Designing a nanobody against the Halomonas DNA uptake protein ComE-like DNA-binding protein

Target sequence, possibly one domain of the protein: MASQARDCIDLNSASVERLDELPHVGPARAEDIVRGRPWASPDELTRIGGIGSGRFEDIQESGLLCR

Starting nanobody, numbered sequentially along the chain: EVQLVESGGGLVQAGDSLRLSCTASGRTSSIAIAAWFRQAPGKEREFVSVINLIGGNTDYADSVRGRFSISADSAKNTVYLQMNSLKPEDTAVYYCAVDDLRGSVSPYDEDYYQHWGQGTQVTVSS

Backbone model:
């Protein structure tokens, strides 16, 4: 079950606090997401240190990201 | 203070290419992201393309994806927009904009940017 659009987390506009809610994303990785904007697709998150394909799959399967 | 100068606009025929340039001067040390916007007659200004000047990530509006390419030359403090396969619908004043990276606003939104060029006219005749 995915979140409704207004409840979803947008990688390109969400605050660090909202990004921190993603699996495997603490404050440091949330800052890395902000510093790497724009994100044209969520799979580009694997460019962030510590987010490999497995952790990215967890993030995507969480249903928290905006589609 | 940051000063931006666009160049490269002009009158071309449909199917032609143009390359726009945007050169920054002044206090450029905090510039981390650059974007192109455009405003056609009678329309609101719209997002065209964006580049992260540190990490290199880019994105494009759907209407230009595959035809336009954004790039940068940090040695020249210059951002480029290569515009291929131009269409009459691309006719607009093109603006470059720059800023630092921030955590609670979208770099796709024109309100993100506080530093703007004066714009360069691109006219594509059919």
């Amino acid at each position: 079950m995915a979140s409704q659009a207004r409840d979803c987390i947008d990688l390109n506009s969400a605050s660090v606090e909202r990004l921190d809610e993603l699996p495997h994303v603490g404050p440091a990785r949330a800052e890395d997401i902000v510093r790497g904007r724009p994100w044209a697709s969520p799979d580009e998150l694997t460019r962030i240190g510590g987010i490999g394909s497995g952790r990215f799959e967890d993030i995507q399967e969480s249903g928290l990201l905006c589609r | 203070e940051v000063q931006l100068v666009e160049s490269g606009g002009g009158l071309v025929q449909a199917g032609d290419s143009l390359r726009l340039s945007c050169t920054a001067s002044g206090r450029t040390s905090s510039i981390a992201i650059a974007a192109w916007f455009r405003q056609a007659p009678g329309k609101e200004r719209e997002f065209v393309s964006v580049i992260n000047l540190i990490g290199g990530n880019t994105d494009y509006a759907d209407s230009v994806r595959g035809r336009f390419s954004i790039s940068a030359d940090s040695a020249k403090n210059t951002v480029y927009l290569q515009m291929n396969s131009l269409k009459p619908e691309d006719t607009a004043v093109y603006y470059c904009a720059v800023d630092d990276l921030r955590g609670s606003v979208s770099p796709y939104d024109e309100d993100y940017y506080q530093h703007w060029g004066q714009g360069t006219q691109v006219t594509v005749s059919s």

All structures and outcomes here are computed predictions, and none has been confirmed by experiment.

1. What happens when the starting binder receives I33V in CDR1 and L101F in CDR3? Result: The variant is a better predicted binder and becomes the reference, with both changes carried forward. I33 only grazes target R37 and P38, and the smaller V33 has no lasting contact. F101 rests against target R35 as the leucine does, while binder P107 gains contact with target P38. A flat aromatic ring may suit the long arginine side chain, but this round cannot divide the credit between the changes.

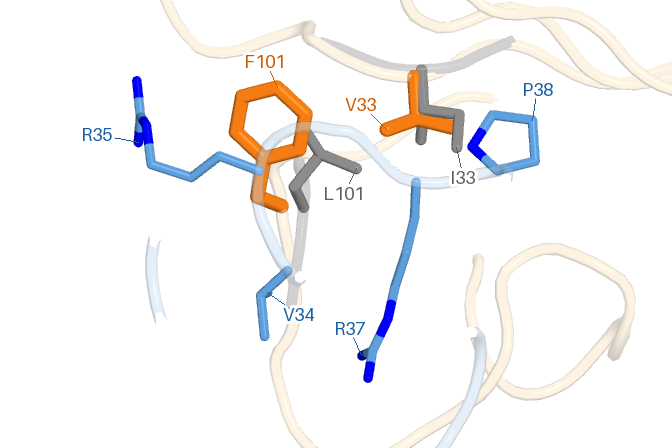
L101F and I33V near target V34, R35, R37 and P38, with old side chains in gray, new ones in orange and target residues in blue. Throughout, dashed lines are the polar contacts of just the one model drawn; a bond that most other predictions lack is treated as absent in the text.

2. How does the binder respond to D59T in CDR2 together with Y108P in CDR3? Result: It is a far poorer predicted binder, and the reference stays. In the reference, D59 lies against target P38 and A40, and Y108 against target N12 and P38, all loop residues. The variant cannot be placed reliably on the target. Proline removes a broad ring and restricts the backbone, which may matter, though D59T could also contribute.

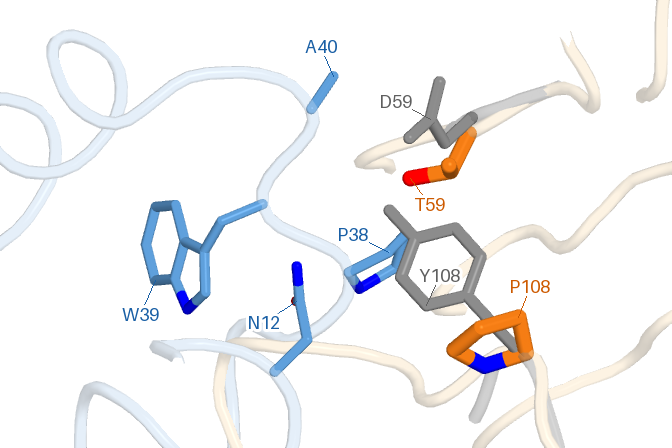
Y108P and D59T overlaid on the reference pose, with target N12, P38, W39 and A40.

3. What follows from pairing A32G in the binder's CDR1 with F101L in CDR3? Result: This pair gives a much poorer predicted binder than the reference. Position 32 has no stable contact with either residue. L101 loses the contact that F101 makes with target R35, although binder N52 gains one with target G36. Glycine might loosen CDR1 while leucine covers less of the target helix, but the effects are not separated here.

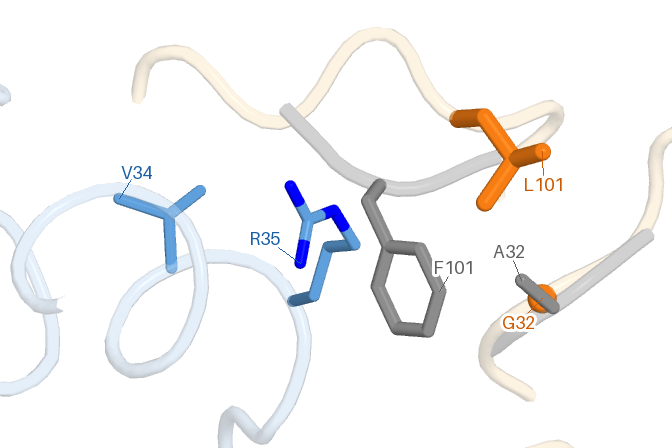
F101L and A32G, shown with target V34 and R35.

4. Suppose the binder takes V50D in CDR2 and S106T in CDR3: how does it fare? Result: The variant is a far poorer predicted binder. In the reference, V50 sits against target P38, and S106 just brushes target N12 and S13. No dependable bound arrangement emerges after the changes. A charged aspartate is plausibly a poor partner for the nonpolar proline ring, though threonine's extra methyl group may carry its own cost.

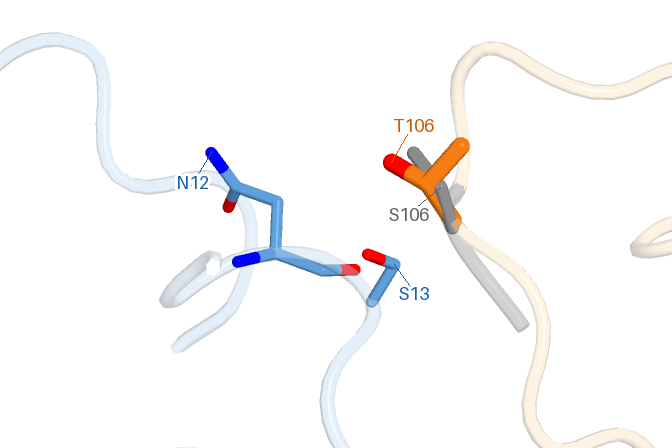
S106T overlaid on the reference pose, beside target N12 and S13.

5. What does Y112R, in the binder's CDR3, do on its own? Result: It makes a much poorer predicted binder. Neither tyrosine nor arginine here stays in contact with the target, yet binder Y108 loses its contact with target P38, and binder N52 gains one with target G36. Direct contacts at position 112 do not explain the loss. The tyrosine may help support the shape of CDR3.

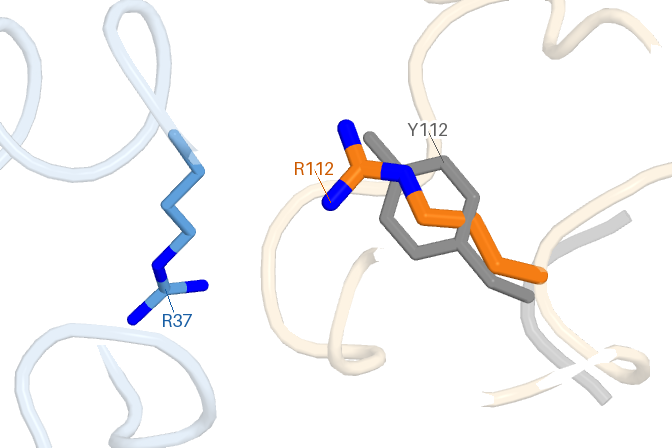
Y112R, shown with target R37.

6. How do N57D in CDR2 and F101P in CDR3 affect the binder? Result: Together they yield a far poorer predicted binder. In the reference, N57 hydrogen-bonds to the backbone of target G36 and P38, rests on P38 and also bonds to target R47, while F101 covers target R35. The variant has no reliable placement. Aspartate lacks asparagine's hydrogen-bond donor, and proline replaces the aromatic ring with a backbone constraint, so either change could be responsible.

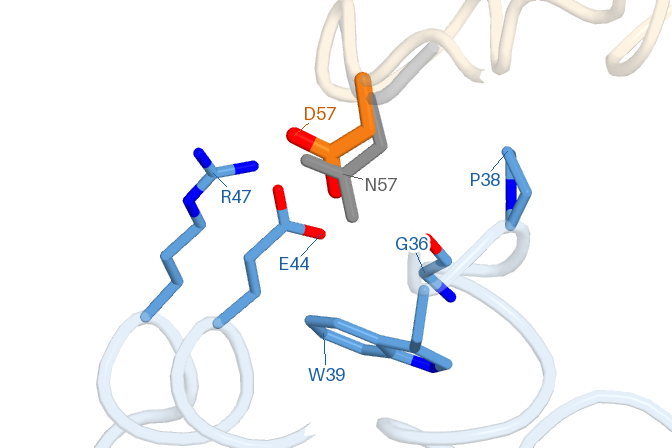
N57D overlaid on the reference pose, with target G36, P38, W39, E44 and R47.

7. What if F101L is the only change to the binder? Result: The variant is a poorer predicted binder than the reference. L101 still meets target R35, but binder P107 loses its contact with target P38. Because V33 is retained, this comparison isolates a benefit of phenylalanine, whose ring may help seat the rest of CDR3. The larger loss in round 3 suggests that A32G adds a penalty there.

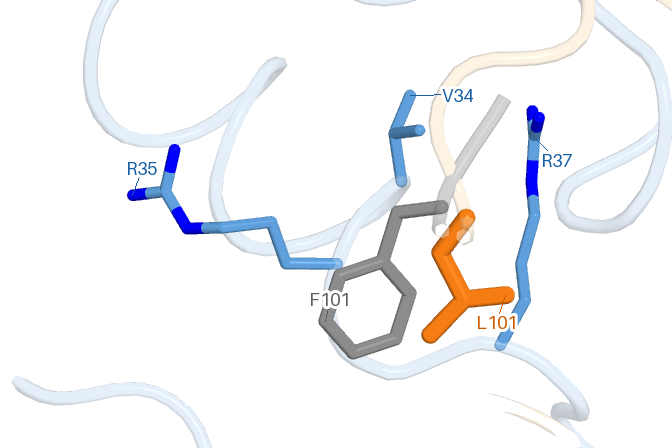
F101L beside target V34, R35 and R37.

8. How does S106D in the binder's CDR3 compare with the reference? Result: A far poorer predicted binder comes out of this change. S106 only skims target N12 and S13, yet with aspartate the binder has no trustworthy position on the target. A larger, charged group may be hard to accommodate beside this target loop. Even a lightly contacting residue can be sensitive to replacement.

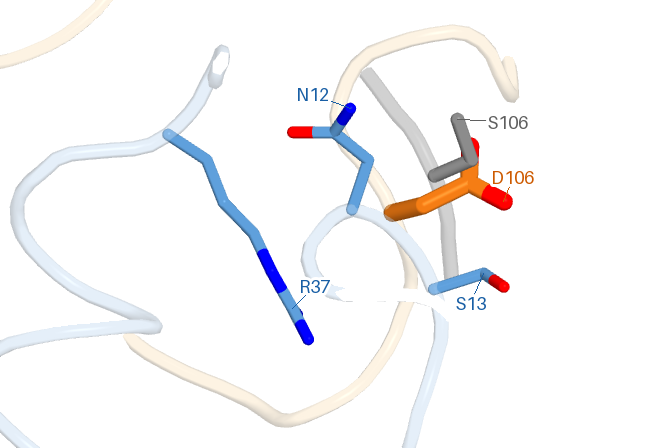
S106D, shown with target N12, S13 and R37.

9. What is the effect of P107Y in the binder's CDR3? Result: The tyrosine variant is a much poorer predicted binder. P107 nestles against target N12, R37 and P38 in the reference, whereas the variant's bound arrangement is too uncertain to interpret. Proline is compact and limits backbone motion. Tyrosine may both crowd this spot and release a bend that CDR3 needs.

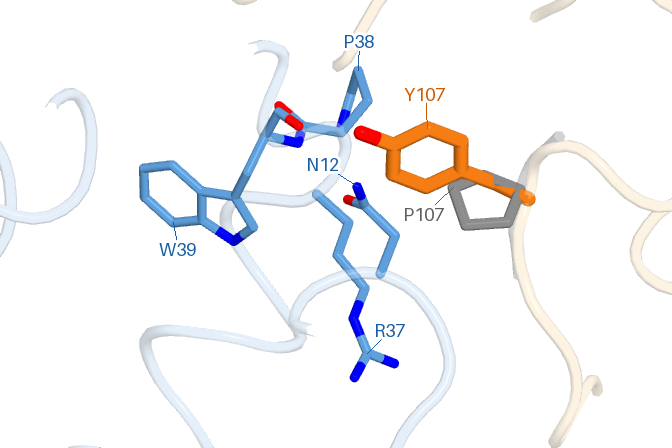
P107Y overlaid on the reference pose, with target N12, R37, P38 and W39.

10. Where does F101H in CDR3 leave the binder? Result: It is a poorer predicted binder than the reference. F101 leans on target R35, but H101 keeps no consistent contact with the target. Histidine is also aromatic, though smaller and more polar, which suggests that the size and nonpolar face of phenylalanine matter at this helix.

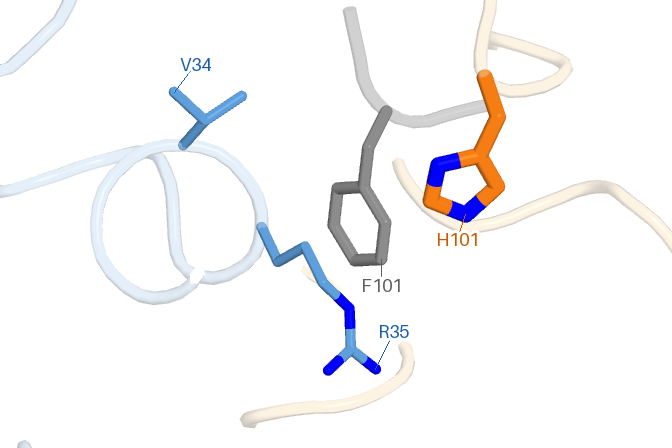
F101H, shown with target V34 and R35.

11. What comes of combining F101V and S106T in the binder's CDR3? Result: The combination is a far poorer predicted binder. V101 touches target V34 as well as the R35 that F101 meets, and T106 settles against target N12 and S13, which serine only brushes. These added contacts do not explain the outcome. Both new side chains branch close to the backbone and might strain the loop, but neither is tested alone.

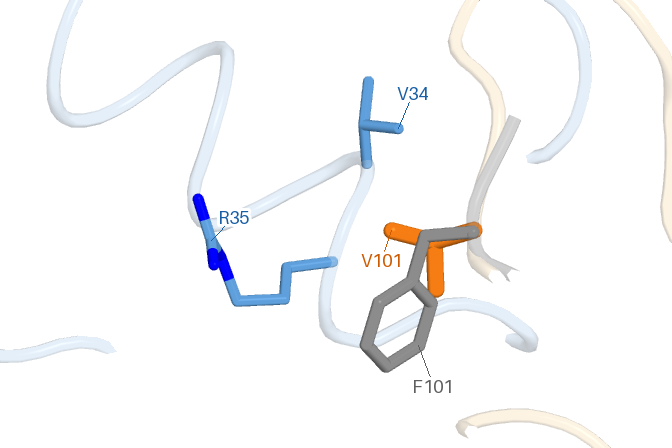
F101V beside target V34 and R35.

12. How does the binder fare with S106N in CDR3? Result: Compared with the reference, it is a much poorer predicted binder. Serine's light touch on target N12 and S13 gives way to firmer contact with S13, and the backbone of binder V105 gains a hydrogen bond to target R37. The contacts alone would not suggest a loss. Threonine, aspartate and asparagine are all larger than serine, so limited room is one reading that fits every round at this position.

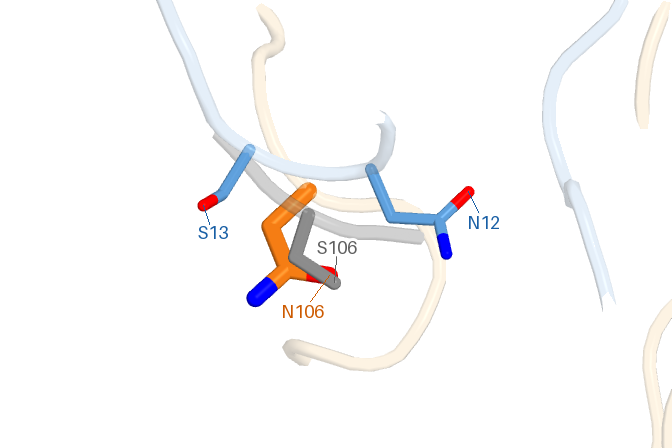
S106N beside target N12 and S13.

13. What do N52F in CDR2 and V105H in CDR3 do to the binder? Result: They produce a far poorer predicted binder. In the reference, N52 hydrogen-bonds to the backbone of target R35 and R37, while V105 lightly meets target N12, S13 and R37. The variant finds no convincing placement. A phenylalanine side chain cannot supply those bonds, which is a likely cost, although the histidine's share is unknown.

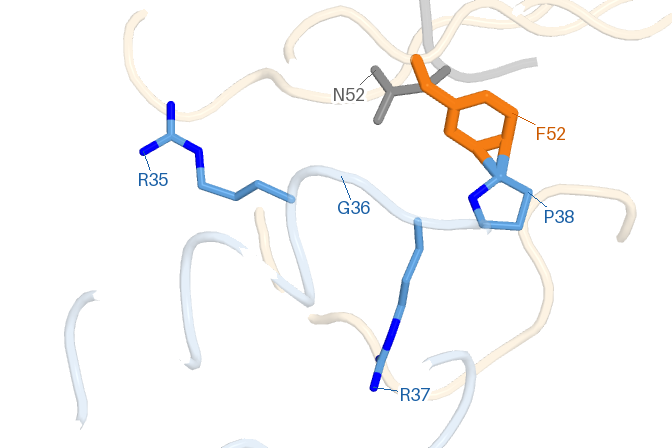
N52F, shown with target R35, G36, R37 and P38.

14. What happens with G103Q in the binder's CDR3? Result: This variant is a better predicted binder and becomes the reference, adding G103Q to I33V and L101F. G103 uses its backbone to hydrogen-bond to target R37. Q103 instead lies along target S15 and V16, where a loop meets a helix, and bonds to the V16 backbone. Binder S104 and V105 also gain backbone-to-backbone hydrogen bonds with target S13, while binder D59 loses contact with target P38 and binder P107 with target R37. Glutamine's reach and amide tip appear to anchor CDR3 on this stretch, outweighing those losses.

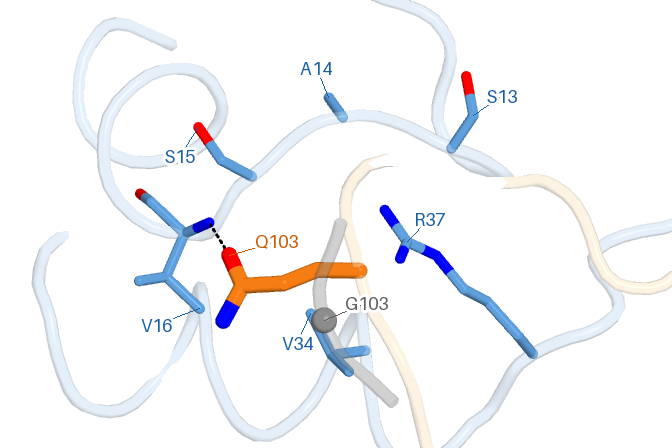
G103Q, shown with target S13, A14, S15, V16, V34 and R37.

15. How does V105A in the binder's CDR3 compare with this reference? Result: Alanine makes a poorer predicted binder, so valine stays. The backbone hydrogen bond between binder position 105 and target S13 is present with either residue, leaving the difference unexplained by contacts. Valine's branched side chain may help hold the backbone in a suitable shape.

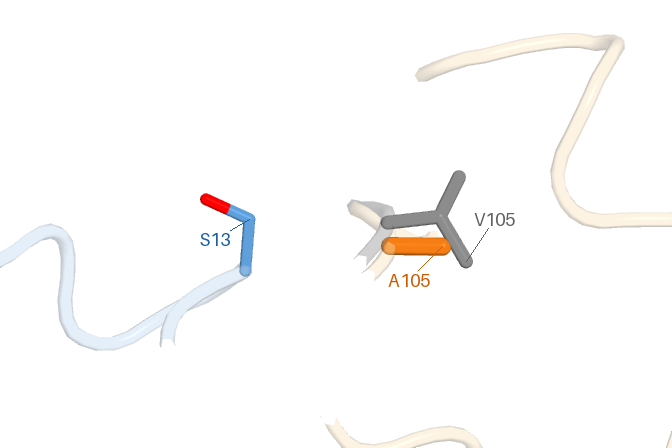
V105A beside target S13.

16. What is the outcome of V50W with D59L, both in the binder's CDR2? Result: The variant is a far poorer predicted binder, and neither change is kept. In the reference, V50 contacts target P38 and D59 contacts target A40, but the variant cannot be positioned with confidence. Tryptophan may be too bulky for the space beside P38, and leucine removes a charge nearby. Their separate effects remain unknown.

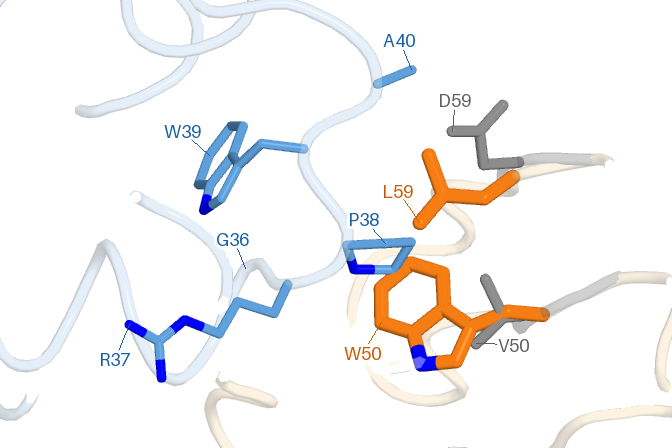
V50W and D59L overlaid on the reference pose, with target G36, R37, P38, W39 and A40.

The best design overall is the reference from round 14, carrying I33V, L101F and G103Q. It is a far better predicted binder than the starting nanobody, and its interface is modelled with confidence.

Final sequence: EVQLVESGGGLVQAGDSLRLSCTASGRTSSIAVAAWFRQAPGKEREFVSVINLIGGNTDYADSVRGRFSISADSAKNTVYLQMNSLKPEDTAVYYCAVDDFRQSVSPYDEDYYQHWGQGTQVTVSS

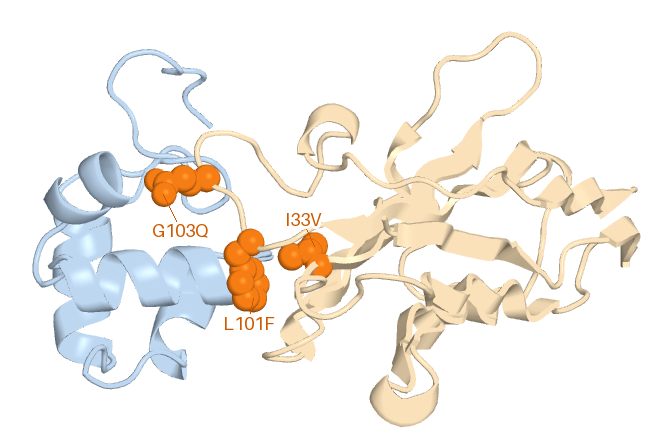
The whole final complex, with the target in pale blue, the binder in pale orange and the side chains that differ from the start as orange spheres.

The predictions favor a binder that surrounds target P38 and hydrogen-bonds to the backbone near it. In CDR2, that means a compact nonpolar residue at V50 and neutral amides at N52 and N57, with N57 also reaching target R47 and D59 resting against target A40. In CDR3, the rigid P107 and aromatic Y108 both meet target N12 and P38, and the backbone of R102 bonds to target R37. Of these binder positions, only P107 is changed alone, so the other preferences rest on modelled contacts and, where tried, paired changes.

The clearest predicted gains come from a large nonpolar ring at binder position 101, which lies against target V34 and R35 in the final complex, and a glutamine at 103, which reaches target S15 and V16. Beside them, the backbones of binder S104 and V105 pair with target S13, with valine preferred to alanine at 105 and a small serine preferred at 106. I33V is carried along without evidence of a benefit of its own.

In the binder, the predictions argue against leucine or histidine at 101, larger residues at 106, tyrosine at 107 and arginine at 112, even though Y112 has no lasting contact with the target. Less directly, they discourage charge or bulk at 50, loss of the amides at 52 and 57, proline at 101 or 108, and glycine at 32. Added contacts alone do not ensure a better predicted binder, and keeping the shape of CDR3 appears to matter as well.